A surface that mixes oily and charged groups asks two things of a binder: cover the hydrophobic side chains, and supply new partners for any polar groups that lose their water. The site considered here, on the Arabidopsis thaliana protein DOWNSTREAM OF FLC, is such a mixture, and much of it lies in loops.

The target sequence: VGTPFHIEGSVYCDTCRFGFETIATQYIRGARVRIVCKDRVTLKSELVGVAVTGPDGKYKVAVRGDRQDQQCLAELVHSPLSRCQEADPGRSTATVILTRSNGAASTRHYANAMGFFRDEPLRGCAALRKRYLADGDNRAI

The starting design, a 71-residue minibinder: QKYEILKEELKQAARFFVRHGYRPRKLSVKLLKRMFKPFGYSPEVNNLIKQFSKEEIEKAFEEAYKIVKSQ

All structures and binding effects here are computed, not measured, and may be mistaken. Each variant is made from the best design so far, called the parent sequence. The starting design has no reliably predicted position on the target.

## Variant 1: Q12P, Y22I, M35L, F39N

The model suggests that these four replacements leave affinity slightly lower than before. Proline at binder position 12 could disturb the first helix, but without a dependable pose, and with four changes at once, that is only a guess. The parent sequence stays.

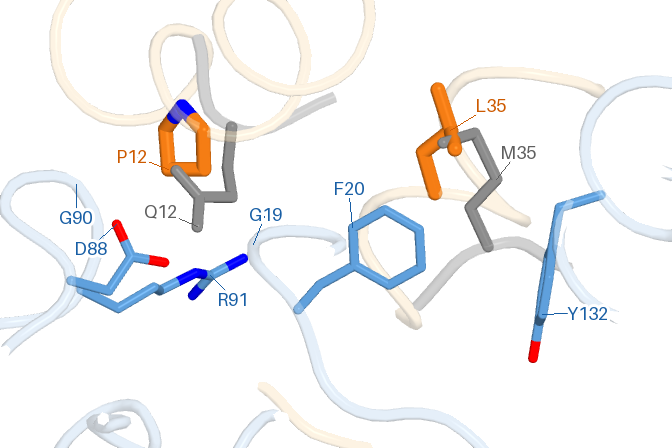
Binder replacements Q12P and M35L with target G19, F20, D88, R91 and Y132, showing old side chains in gray, new ones in orange and target residues in blue. Here and below, any dashes link polar atoms that lie close in one sampled model; the text counts only contacts that most of the models share.

## Variant 2: F16L, M35I, P38S, F39T

When this set is modeled, the complex is essentially unaffected. The binder gives up two aromatic rings, one in helix 1 and one in a loop, and its placement remains uncertain. Nothing is kept.

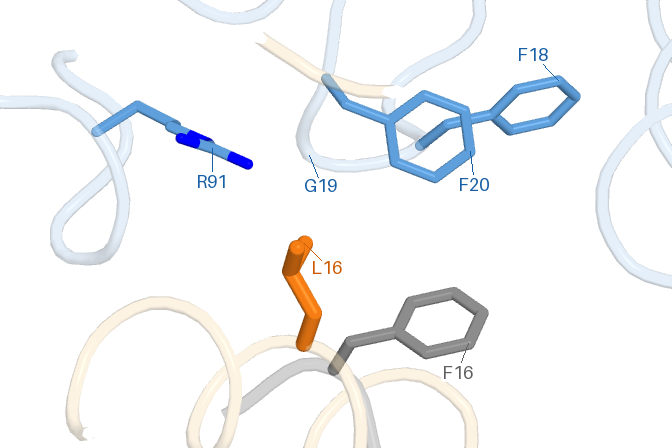
F16L with target F18, G19, F20 and R91, the old binder overlaid on the new pose.

## Variant 3: F17Q, H20V

In the prediction, F17Q with H20V appears to compromise binding. Both sit in the binder's first helix, where one adds polarity and the other removes it. There are no trustworthy contacts to explain the loss, and the pair is dropped.

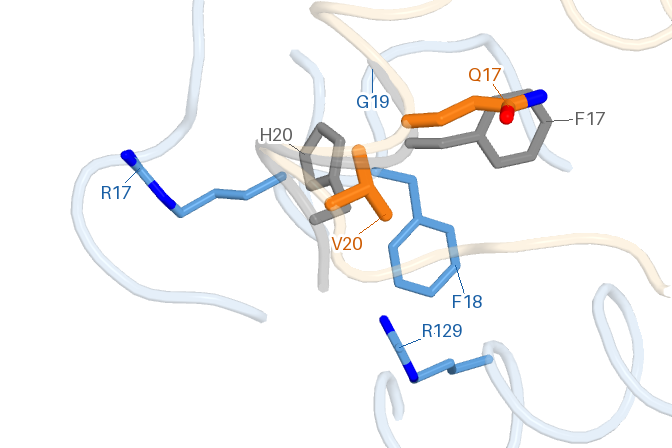
F17Q and H20V with target R17, F18, G19 and R129, the old binder overlaid on the new pose.

## Variant 4: E9N, F39H

For predicted binding, E9N with F39H is neither a gain nor a loss. Removing a charge from helix 1 and making a loop ring more polar still leaves the binder without a clear docking position, so the parent sequence stands.

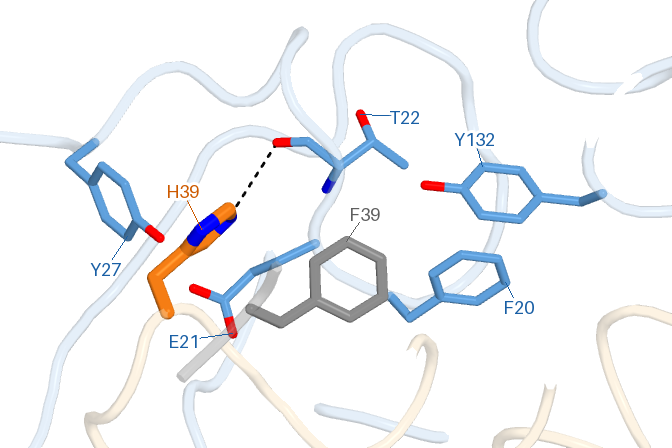
F39H with target F20, E21, T22, Y27 and Y132.

## Variant 5: M35L

Against the parent sequence, M35L is predicted to bind about equally well. It exchanges one hydrophobic side chain for another in the binder's second helix, does not settle the pose, and is not kept.

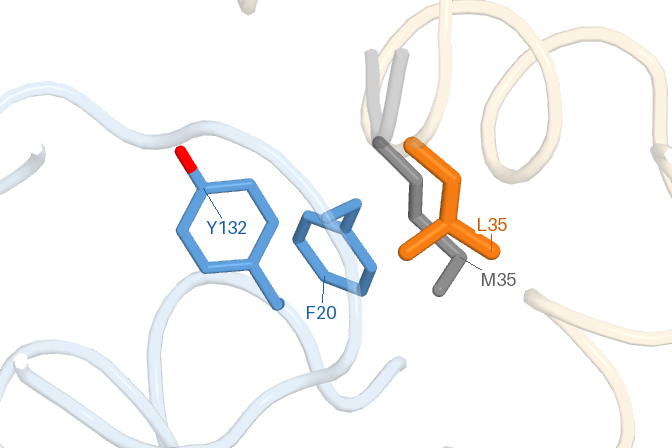
M35L with target F20 and Y132.

## Variant 6: Y22V, L31K, F39H, S42N

Carrying these four replacements, the binder is expected to attach slightly more firmly, and a credible pose emerges. In helix 2, binder K31 forms a salt bridge with target D135 and a hydrogen bond to N138, neither of which a leucine side chain could make.

In the binder's loops, V22 rests against target L133 and N138, while N42 hydrogen bonds to target N112. Binder H39 lies on target T22 and I23 and makes a backbone hydrogen bond with Y27. Better polar pairing may help fix the orientation, though no single replacement can claim the gain. All four carry forward.

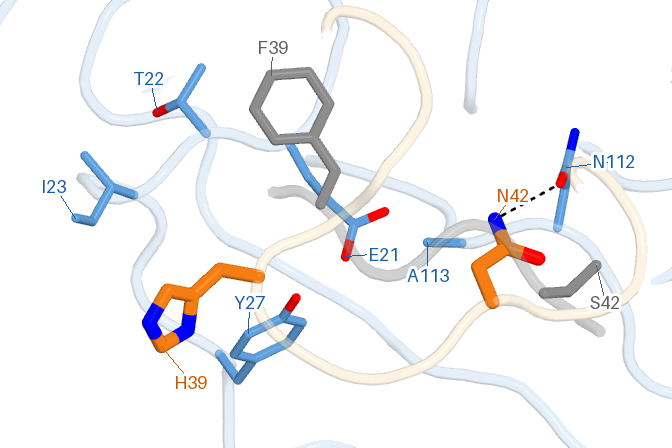
F39H and S42N with target T22, I23, Y27 and N112, the old binder overlaid on the new pose.

## Variant 7: E9N

The model suggests that E9N leaves affinity about where it was. In the parent sequence, E9 in helix 1 makes a salt bridge with target R91 and a hydrogen bond to N112. With asparagine the pose becomes uncertain again, so the contacts cannot explain the tie. E9 stays.

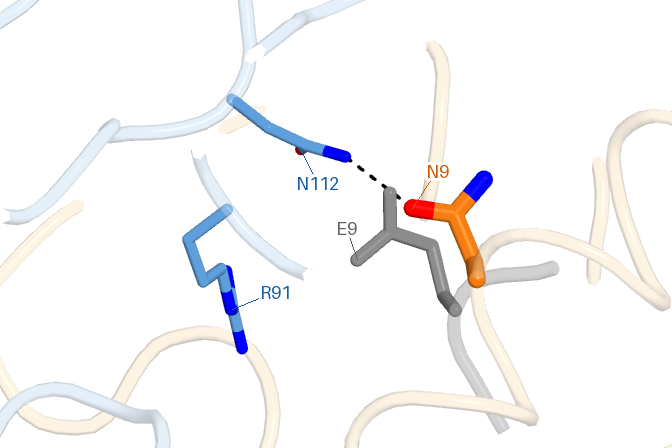
E9N with target R91 and N112.

## Variant 8: F36Y, E44Y

When F36Y and E44Y are modeled together, the complex is stabilized. In helix 3, binder E44 touches target Y110 and hydrogen bonds to its backbone; the new tyrosine instead lies against target A111 and N112. Binder position 36, in helix 2, only grazes the target with either ring.

The pose also shifts. Binder M35 now meets target Y132, binder K31 hydrogen bonds to that residue's backbone, and binder N42 bonds to target E21. The gain may come from the broad ring at 44, from this reseating, or both. The pair joins the parent sequence.

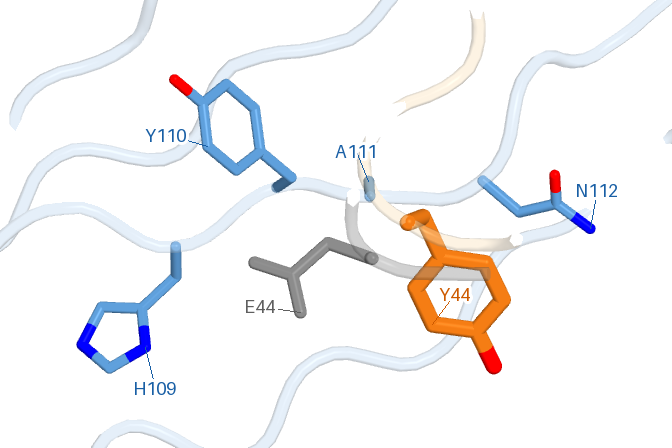
E44Y with target H109, Y110, A111 and N112.

## Variant 9: P38E

In the prediction, P38E appears to be neutral. The binder's loop proline only brushes target I23, whereas glutamate lies against I23 and Y132, hydrogen bonds to Y132 and forms a salt bridge with R131. However, the binder moves, and among other changes its F17 leaves target L133 and its K31 loses the bond to the Y132 backbone. Gains and losses plausibly cancel, and proline stays.

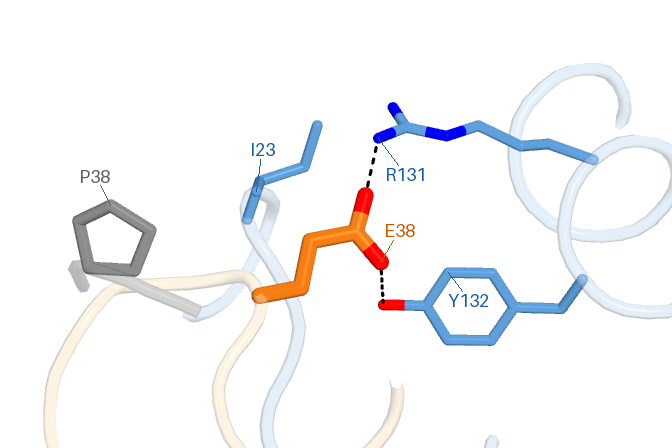
P38E with target I23, R131 and Y132, the old binder overlaid on the new pose.

## Variant 10: S28W, Y44L

For predicted binding, S28W with Y44L is a step backward. Binder S28, in a loop, has no consistent partner, while tryptophan there meets target A140 and adds a hydrogen bond between backbones. Binder L44 keeps target N112 but trades A111 for I97. The pose shifts, again separating binder F17 from target L133. Either replacement could be responsible, and neither is kept.

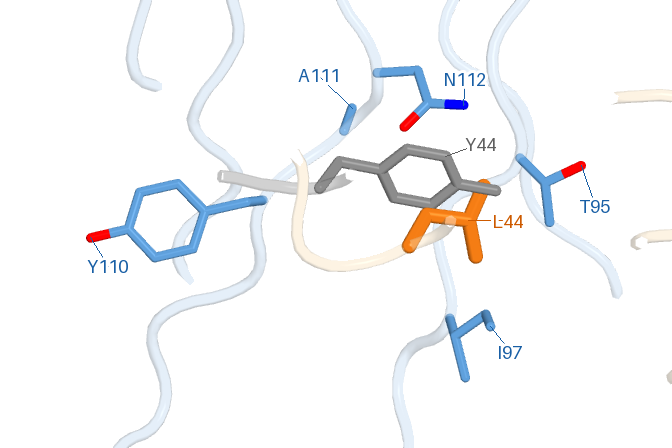
Y44L with target T95, I97, Y110, A111 and N112.

## Variant 11: M35N

Against the parent sequence, M35N is predicted to bind better. The binder's methionine sits against target F20 and Y132. Asparagine keeps the Y132 contact, adds a hydrogen bond to it and touches target I141, in a shifted pose where binder K31 gives up its bond to the Y132 backbone.

A short amide may suit this spot because tyrosine offers a polar partner as well as a ring. The neutral result for leucine fits that reading, though it comes from an earlier parent sequence. N35 carries forward.

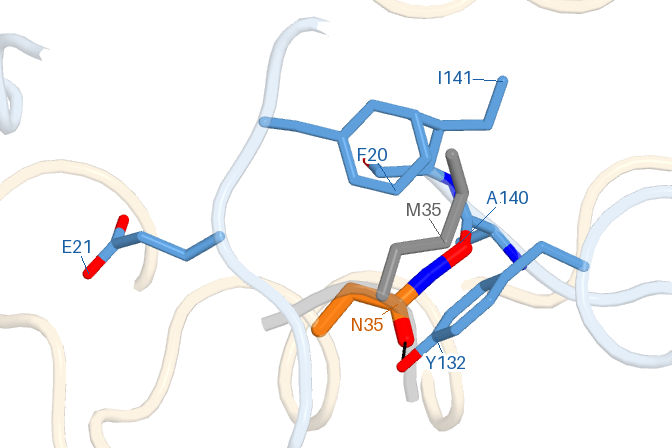
M35N with target F20, Y132, A140 and I141.

## Variant 12: F16V, K31H, P38L, Y44F

With these four replacements, the binder is expected to attach less firmly, and it takes a different pose. Binder F16 spans target F18, F20, R129, Y132 and L133, while valine reaches only F20. Binder K31, now paired with target D137, loses its salt bridge and hydrogen bond on becoming histidine.

Binder F44 touches target I97 in place of Y110, A111 and N112, and position 38 makes no lasting contact either way. Several losses could contribute, and the set is dropped.

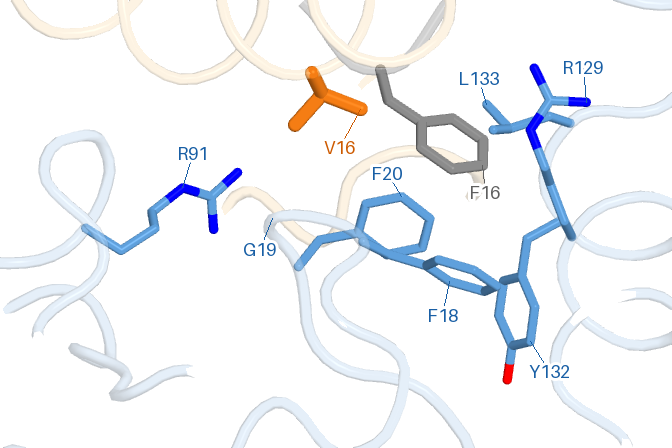
F16V with target F18, F20, R129, Y132 and L133.

## Variant 13: K31T

The model suggests that K31T leaves affinity roughly unchanged. Threonine touches target G136 and D137 but gives up lysine's salt bridge. New contacts may compensate: binder Q12 reaches target A140, and binder R19 and K26 hydrogen bond to the backbones of target R17 and G136, respectively. The salt bridge thus seems dispensable, although K31 stays.

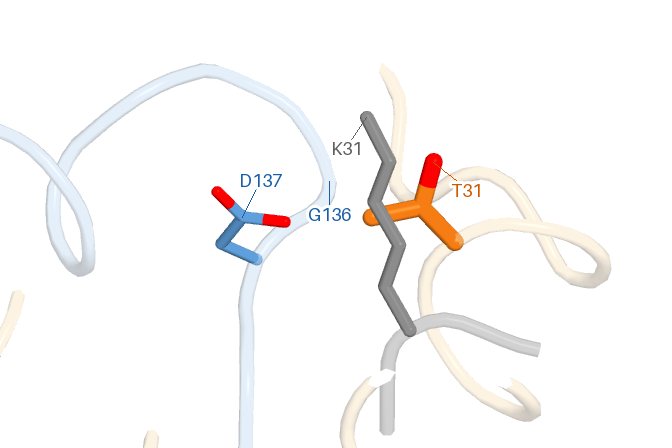
K31T with target G136 and D137, the old binder overlaid on the new pose.

## Variant 14: H20W, R25K, N35F, P43W

When this set is modeled, the complex is greatly destabilized, and no reliable pose remains. All four binder positions touch the target in the parent sequence: H20 meets R129 and L133, R25 forms a salt bridge with D135, N35 bonds to Y132, and P43 rests on Y110. Three bulkier aromatic side chains may overcrowd the interface, but their effects cannot be separated from each other or from R25K. None is kept.

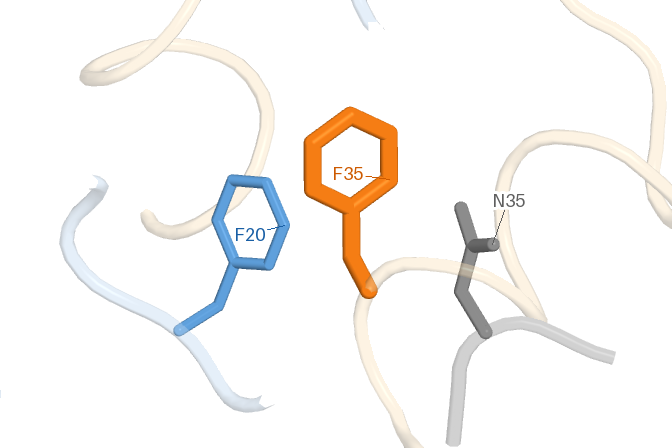
N35F with target F20, the old binder overlaid on the new pose.

## Variant 15: F16I, Y36F

In the prediction, F16I with Y36F appears to be neutral. Like valine, isoleucine at binder position 16 touches only target F20. But the pose is different, and binder residue 36 moves from target I141 to F20 and L133. Its ring may take over some of the surface that F16 covered. The parent sequence is unchanged.

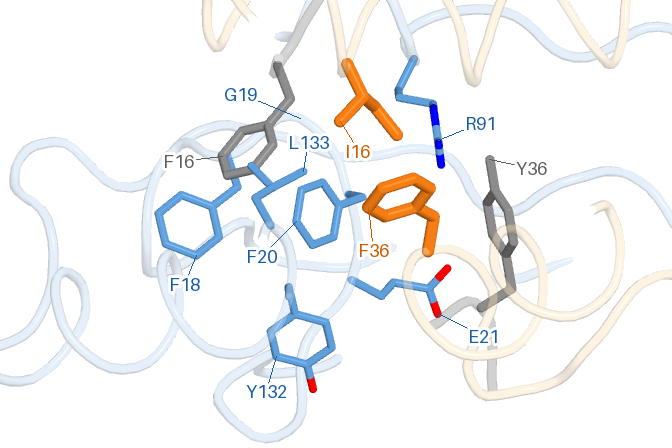
F16I and Y36F with target F18, F20, Y132 and L133.

## Variant 16: Q12G

Carrying Q12G, the binder is expected to attach far less firmly. Its glutamine fits against target G19, G90 and R91, hydrogen bonding to D88 and the G19 backbone. Glycine merely skims target R91 and A140, and as the pose shifts, binder E9 loses its salt bridge with R91. The missing amide probably matters, and glycine may also loosen helix 1. Q12 stays.

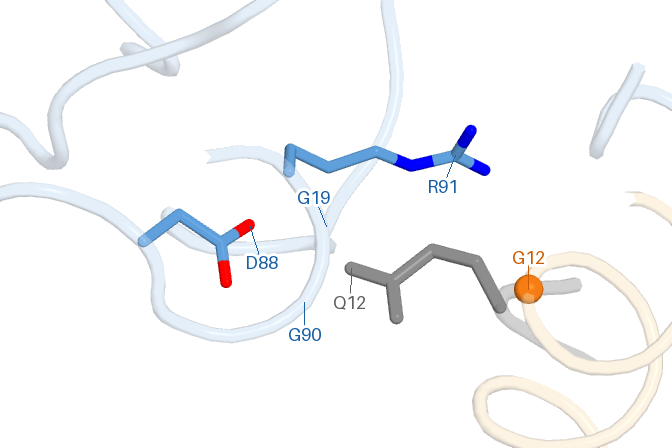
Q12G with target G19, D88, G90 and R91.

## What this target wants

The best design overall is variant 11, which carries Y22V, L31K, M35N, F36Y, F39H, S42N and E44Y. It is predicted to bind far better than the start, with moderate confidence in the modeled interface.

Its sequence: QKYEILKEELKQAARFFVRHGVRPRKLSVKKLKRNYKPHGYNPYVNNLIKQFSKEEIEKAFEEAYKIVKSQ

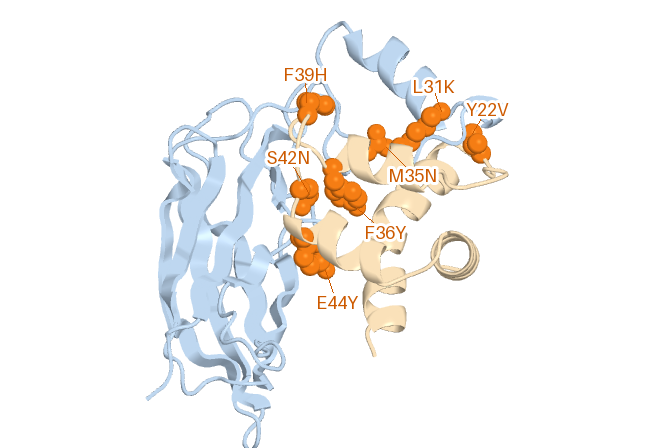
The whole final complex, with the target in pale blue, the binder in pale orange and side chains that differ from the start as orange spheres.

The predictions most clearly favor two binder amides, each tested by a single replacement: glutamine at 12, linking target G19 and D88, and asparagine at 35, bonding to target Y132. They also favor hydrophobic cover over target F20 and L133. Binder F16 reaches both, with F17, H20 and V22 helping at L133, though a phenylalanine at 36 may substitute in another pose.

Support is less direct for binder tyrosine at 44, against target Y110 to N112, and histidine at 39, beside target T22 and I23, since both arrive with other replacements. Binder E9, R25 and K31 supply opposite charges for target R91, D135 and D137, yet positions 9 and 31 each accept a neutral polar residue at little predicted cost.

The predictions argue against glycine at 12 and against loading several contact positions with bulky rings at once. They also give little reason to chase a new contact in isolation, because the binder can shift and lose others.